User: The target is a bacterial SRPBCC domain-containing protein.

Target sequence: MDKIIHLTVHLQCSPHRAYEMFSVNKLLESWLVPVAEVEPTPGGRYELFWEPHDRENNSTIGCRVTAAAPDQLLAFEWRSPKQYKHFANQADPLTHVAVCFIPDQGGTDVHLIHSGWRSSAEWEQARQWQEQAWSGALEELVKRINSG

Starting minibinder: MRRRLRRLARRAKKILRRILRRSNSPKARFLFEPVELLVDTSLDDIANGDDSKIQVFEQGFQVLQVFAKRYPSDDARELYNLLREFREVVRRR

Here is the predicted structure of the unmutated complex.
Amino acid sequence: MDKIIHLTVHLQCSPHRAYEMFSVNKLLESWLVPVAEVEPTPGGRYELFWEPHDRENNSTIGCRVTAAAPDQLLAFEWRSPKQYKHFANQADPLTHVAVCFIPDQGGTDVHLIHSGWRSSAEWEQARQWQEQAWSGALEELVKRINSG
Amino acid sequence: MRRRLRRLARRAKKILRRILRRSNSPKARFLFEPVELLVDTSLDDIANGDDSKIQVFEQGFQVLQVFAKRYPSDDARELYNLLREFREVVRRR
Repeated sequence: MDKIIHLTVHLQCSPHRAYEMFSVNKLLESWLVPVAEVEPTPGGRYELFWEPHDRENNSTIGCRVTAAAPDQLLAFEWRSPKQYKHFANQADPLTHVAVCFIPDQGGTDVHLIHSGWRSSAEWEQARQWQEQAWSGALEELVKRINSG
Repeated sequence: MRRRLRRLARRAKKILRRILRRSNSPKARFLFEPVELLVDTSLDDIANGDDSKIQVFEQGFQVLQVFAKRYPSDDARELYNLLREFREVVRRR
């Protein structure tokens, strides 16, 4: 049985701006990660580095954009942090994220859907960790966009 | 096996186009457009043996799974069942 991380936040900005927060390197670096090397076209890189001096760990090095429809959808592969890499980053396919940008009442509902989690106990720990990590990151994104 | 996958793909795309054409809510239409973007060409490619598209299909199926629960309809349920069957056939080969 497939387990899915599904998180939704409402951003007080256009779908275009919301899309940019996931696709433009400088904007990604403002809320999600210290270094982003993203090319938001199918087959392009979706590489995020939480430890820029250790690119192989706690990063999405090697991940690709799987689908991109500007202002509507961005989808990409994902790699898990160091503590889970020995099973999660060896899996084929990797876990994967789809971010959908839905206009709503002058703002944007952002749906983040992260899937590909296997059913073992260690995979469930990785999924729970990732869900909390996304929740915290999206909370920061909401604060950045909606405050002020 | 290819013939079954192609039949499932044709039926699924027909239903998806019907959902998009008949949506009486802009929000519901916006939710099913990502499904179309992810599955429309991947179904045909997979049915023709291109396994490199399985990941994109899986993403579309998972998006559909989420949105069909939130905006249920007979068409969304039928689409889900067809893509679920497609997925199972692919996993068995």

All structures and binding outcomes here are model predictions, not measurements.

The first mutant is K27L. In binder helix 2, Lys27 forms salt bridges with target Asp104 and Asp109. Will the target be bound less tightly?

Reply: Yes, far less tightly in the prediction, and no reliable pose emerges. Leucine cannot pair with the two carboxylates, which likely explains the loss.

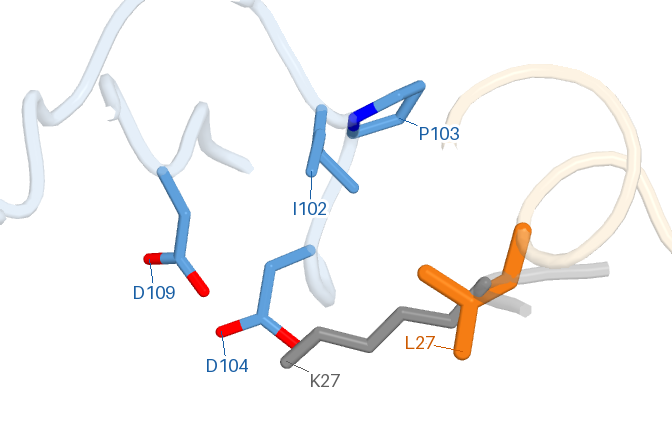
K27L near target Asp104 and Asp109, with the old side chain gray, the new one orange and target residues blue. Throughout, dashed lines are the polar contacts of just the one model drawn; the discussion ignores those that don't recur across predictions.

User: In helix 4, Arg87 pairs with target Asp2, while Arg91 has no steady partner. How does R87L+R91K fare against the starting design?

Reply: It is predicted to fare worse. Neither new residue holds a target contact, so the missing salt bridge is a plausible cause.

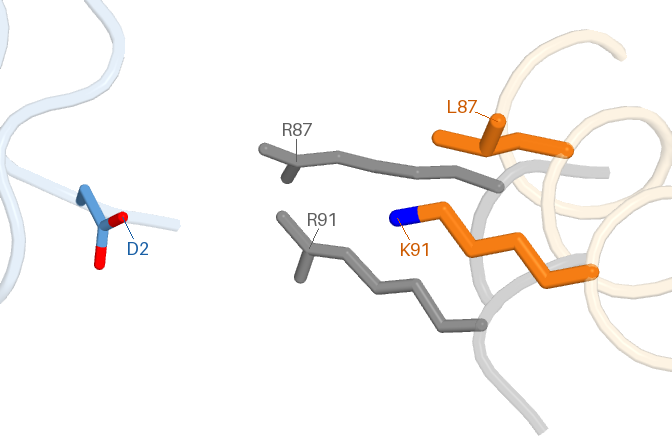
R87L+R91K with target Asp2.

User: Leu38 in helix 2 rests on target Leu73, and Arg70 in helix 3 grazes target Thr8 and His111. Should L38Q+R70K bind worse?

Reply: Yes, much worse by the model, which cannot place the binder reliably. Polar glutamine may suit the hydrophobic patch poorly, though either mutation could be responsible.

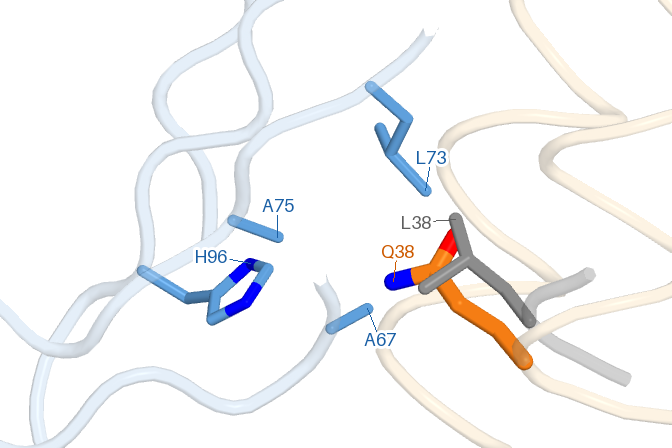
L38Q near target Leu73 and Ala75.

User: K27Q+R87A replaces the partners of target Asp104, Asp109 and Asp2. Predict the consequence for engagement.

Reply: Weaker engagement is expected, with no dependable pose. Removing positive charge opposite both acidic sites is the likely reason.

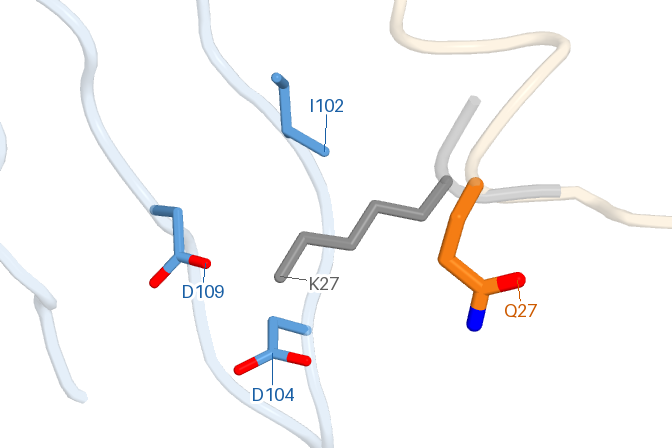
K27Q near target Asp104 and Asp109.

User: Pro26 in helix 2 has no steady contact. Gln59 in helix 3 touches target His96 and hydrogen-bonds to target Thr66 and the Val97 backbone. Is P26R+Q59T worse at binding?

Reply: No, it is predicted to be far better, and becomes the working design. Thr59 hydrogen-bonds to target His96, and binder Gln55 now meets that ring and the target's Leu94 backbone, while binder Phe30 leaves target Ile102. The shorter threonine may let helix 3 settle more favorably. Arg26 has no lasting contact but could contribute indirectly.

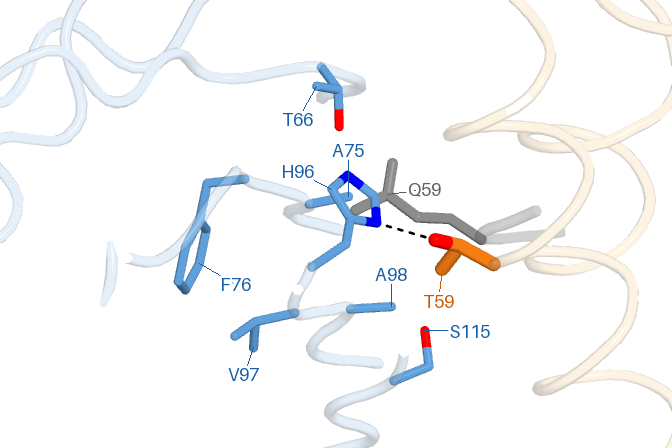
Q59T among target Thr66, His96 and Val97.

User: Phe30 in helix 2 lies against target Pro103, and Arg91 now pairs with target Asp2. Will F30Y+R91Y loosen binding?

Reply: No, modelled binding is about equally tight, and the working design stays. Tyr30 keeps an aromatic ring on target Pro103. Tyr91 makes no steady contact and binder Arg87 also loses target Asp2, suggesting those salt bridges are dispensable here.

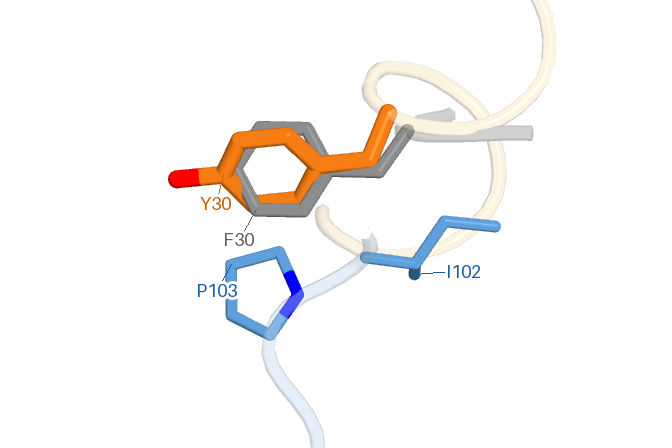
F30Y beside target Ile102 and Pro103.

User: F30I+F67A changes that same Phe30 and helix 3's Phe67, which sits against target Cys100, Ile102 and His111. How does it fare?

Reply: Far worse in the prediction, without a trustworthy pose. Alanine probably leaves a gap where the large ring covered the target's strands, although Ile30 may share the blame.

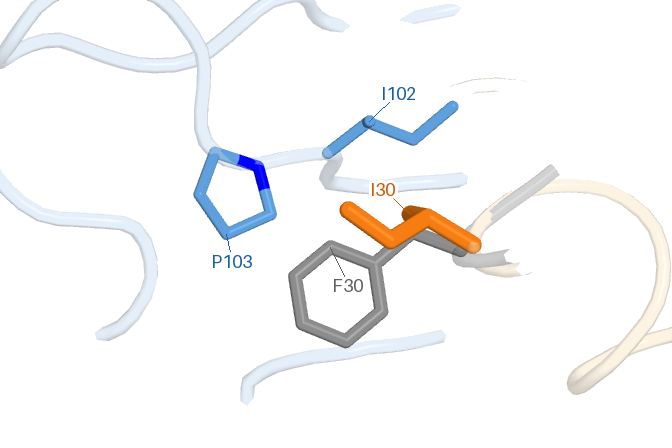
F30I beside target Ile102 and Pro103.

User: Thr59 hydrogen-bonds to target His96, and Arg87 pairs with target Asp2. Should T59D+R87V bind worse than the working design?

Reply: Yes, it is expected to bind much worse, and its placement is uncertain. Burying aspartate's charge against the target's strands may be costly, on top of removing the salt bridge.

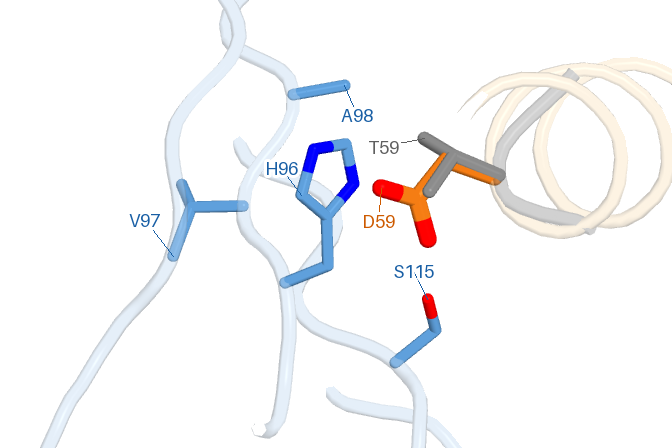
T59D laid onto the earlier design's pose, near target His96, Val97 and Ala98.

User: Ser52, in a binder loop, has no steady target contact. What does S52R do to engagement?

Reply: Stronger engagement is predicted, so S52R joins the working design. Arg52 has no steady partner either, and the contacts do not explain the gain.

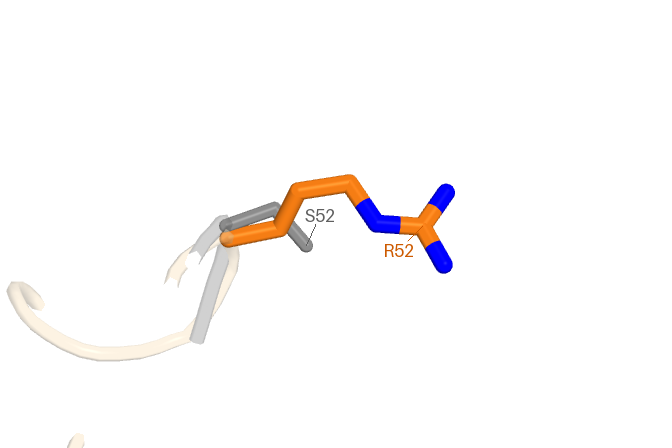
S52R, with no target residue close enough to draw.

User: Leu38 still rests on target Leu73, and Arg70 brushes target His111. Is L38E+R70M a worse binder?

Reply: Yes, far worse as computed. Glu38 and Met70 lie against those same partners, but binder Glu33, Pro34 and Leu37 lose target Gln72, Cys100 and Leu73, respectively. A carboxylate on the hydrophobic patch may unsettle helix 2, outweighing new contacts from helix 3.

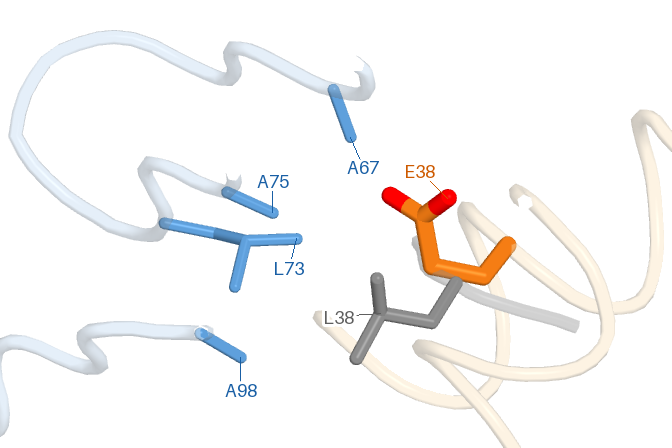
L38E near target Leu73, Ala75 and Ala98.

User: Lys27 pairs with target Asp104, and Leu37 in helix 2 touches target Leu73. Will the target be held less tightly after K27E+L37E?

Reply: Yes, far less tightly according to the model, which finds no convincing pose. Glu27 would face a like charge and Glu37 a hydrophobic surface, so both may hurt.

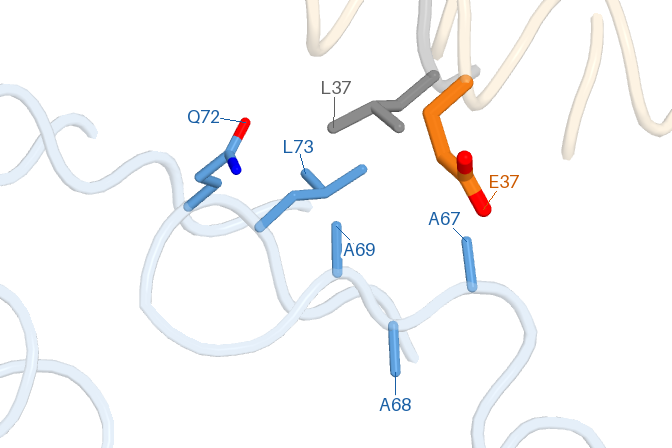
L37E near target Ala69, Gln72 and Leu73.

User: Pro34 in helix 2 touches target Cys100. Gln55 in helix 3 contacts target Pro93 and His96 and hydrogen-bonds to the Leu94 backbone. How does P34M+Q55R compare?

Reply: Its predicted binding is much worse. Met34 spreads across target Gln72, Cys100, Phe101 and Ile102, and Arg55 forms salt bridges with target Glu77 and Asp92. However, the backbone hydrogen bond disappears, and binder Glu33 and Phe67 lose target Gln72 and Cys100. The bulkier side chains may disturb a close fit despite their new contacts.

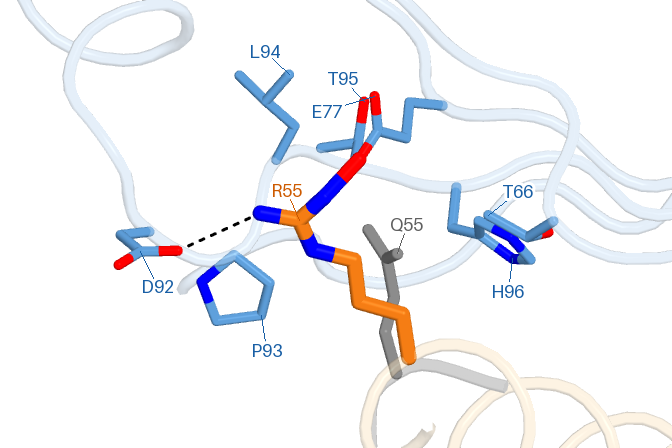
Q55R among target Glu77, Asp92, Pro93 and Leu94.

User: Phe30 now covers target Ile102 and Pro103, and its neighbor Leu31 also meets Ile102. Should F30R+L31S bind worse?

Reply: No, it is expected to bind better, and both mutations are kept. Arg30 stays on target Pro103, while Ser31 only skims Ile102. Binder Phe67 shifts from target Cys100 to Ile102, and binder Lys27 nestles against target Asp104. A smaller residue at 31 may make room, and Arg30's charge may suit the acidic neighborhood.

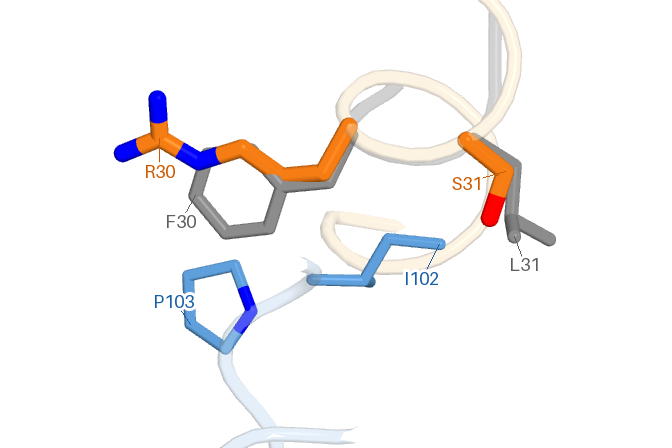
F30R+L31S beside target Ile102 and Pro103.

User: L38M+R70A again replaces the leucine on target Leu73 and the arginine grazing target His111. What is the consequence for engagement?

Reply: Much weaker engagement is predicted. Met38 still reaches target Leu73, Ala70 has no steady contact, and binder Val63 gains target Cys100. Such modest changes hardly explain the drop; leucine's branched shape or arginine's charge may matter.

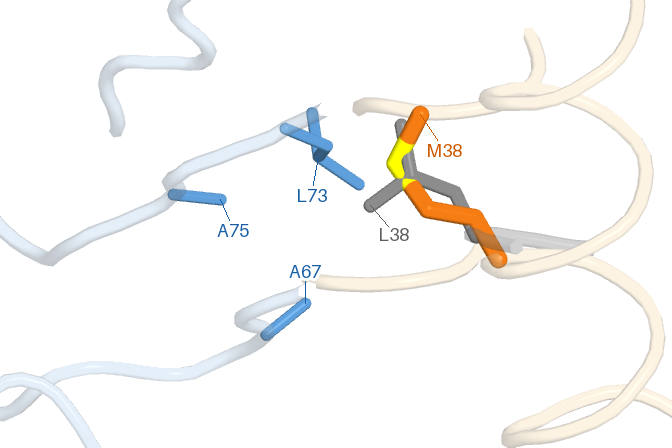
L38M near target Ala67, Leu73 and Ala75.

User: Ser31 skims target Ile102, and Arg84 in helix 4 has no steady partner. Is S31L+R84K worse than the working design?

Reply: Yes, it is modelled as worse. Leu31 regains target Ile102, but binder Phe67 loses it, and binder Lys27 loses its salt bridge to target Asp109. Lys84 stays off the interface. This fits the idea that bulk at 31 crowds more useful contacts, without proving it.

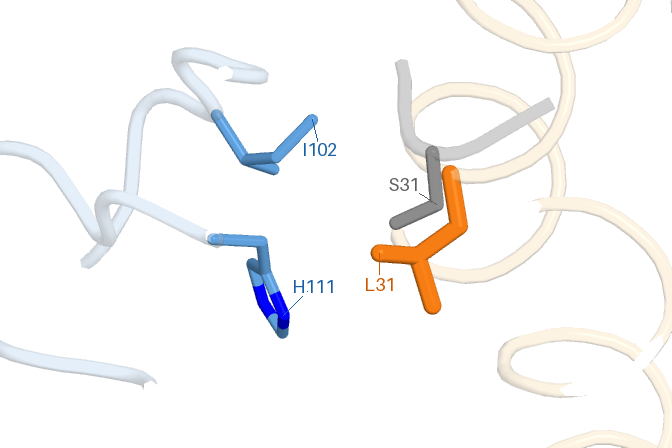
S31L near target Ile102 and His111.

User: Phe67 lies against target Ile102 and His111. Will binding be less tight after F67M?

Reply: No, predicted binding is about the same, and Phe67 is retained. Met67 keeps target His111, while binder Lys27 and Val63 pick up target Ile102 and Cys100. A sizeable hydrophobic side chain seems sufficient, even without a ring.

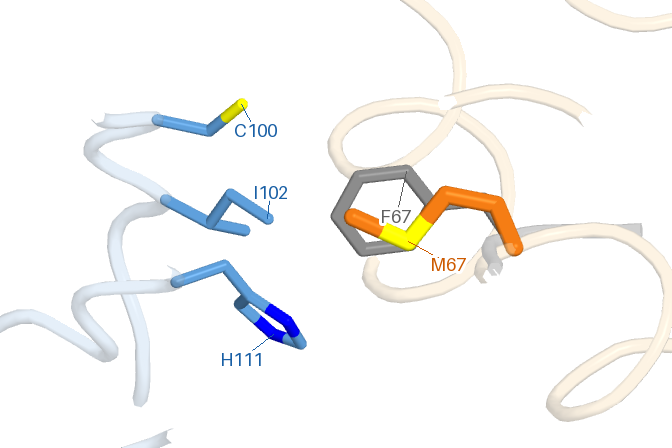
F67M among target Cys100, Ile102 and His111.

User: Leu37 touches target Ala69, Gln72 and Leu73, while Gln65 in helix 3 has no steady contact. How does L37I+Q65R fare?

Reply: It fares better in the prediction and becomes the working design. Ile37 keeps target Ala69 and Leu73, and Arg65 reaches target Met1 and hydrogen-bonds to the Asp2 backbone. Binder Pro34 gains target Leu73, and binder Phe67 moves from target Ile102 to Cys100. The hold on the target's N-terminus, the repacking, or both may help.

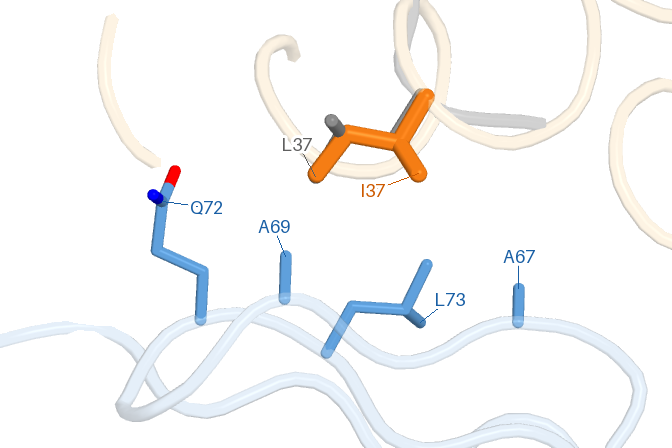
L37I near target Ala69, Gln72 and Leu73.

User: Thr59 still hydrogen-bonds to target His96, and Arg87 pairs with target Asp2. Should T59M+R87L bind worse?

Reply: No, computed binding is comparable, and neither mutation is kept. Met59 trades the hydrogen bond for packing along target His96, Val97 and Ala98, while Leu87 has no steady contact. Broader packing, and binder Glu58 no longer sitting near the like-charged target Asp2, may offset the lost polar interactions.

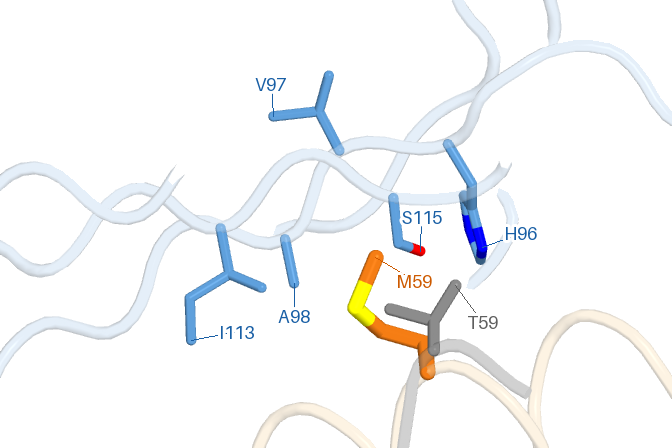
T59M among target His96, Val97 and Ala98.

User: Which design is best overall, and what does this target want from a binder?

Reply: The best carries P26R+F30R+L31S+L37I+S52R+Q59T+Q65R. It is predicted to bind far better than the start, with a confidently modelled interface.

Final sequence: MRRRLRRLARRAKKILRRILRRSNSRKARRSFEPVEILVDTSLDDIANGDDRKIQVFETGFQVLRVFAKRYPSDDARELYNLLREFREVVRRR

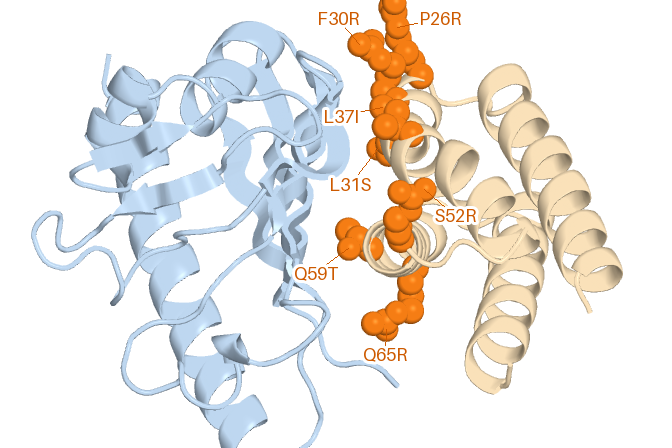
The final complex, with the target pale blue, the binder pale orange and side chains that differ from the start as orange spheres.

The predictions favor a hydrophobic face on binder helices 2 and 3, laid across the target's strands. Binder Pro34, Ile37 and Leu38 surround target Leu73, and binder Val63 and Val66 cover target Ile113. Position 67 suits a large nonpolar side chain, phenylalanine or methionine, against target His111.

Near target His96, they favor uncharged binder residues: Gln55, and threonine or possibly methionine at 59. At the edges they favor positive ones, above all Lys27 facing target Asp104 and Asp109. Arg30 with a small Ser31, Arg65 at the target's N-terminus and the loop's Arg52 all accompany gains, whereas Arg87's salt bridge appears less essential.

They disfavor removing Lys27's charge, and mutants with acidic residues at 37, 38 or 59, alanine at 67, or extra bulk at 34 and 55, though the latter all come from paired mutations. Leu38 and Arg70 are best kept together, since every joint replacement sharply weakens predicted binding.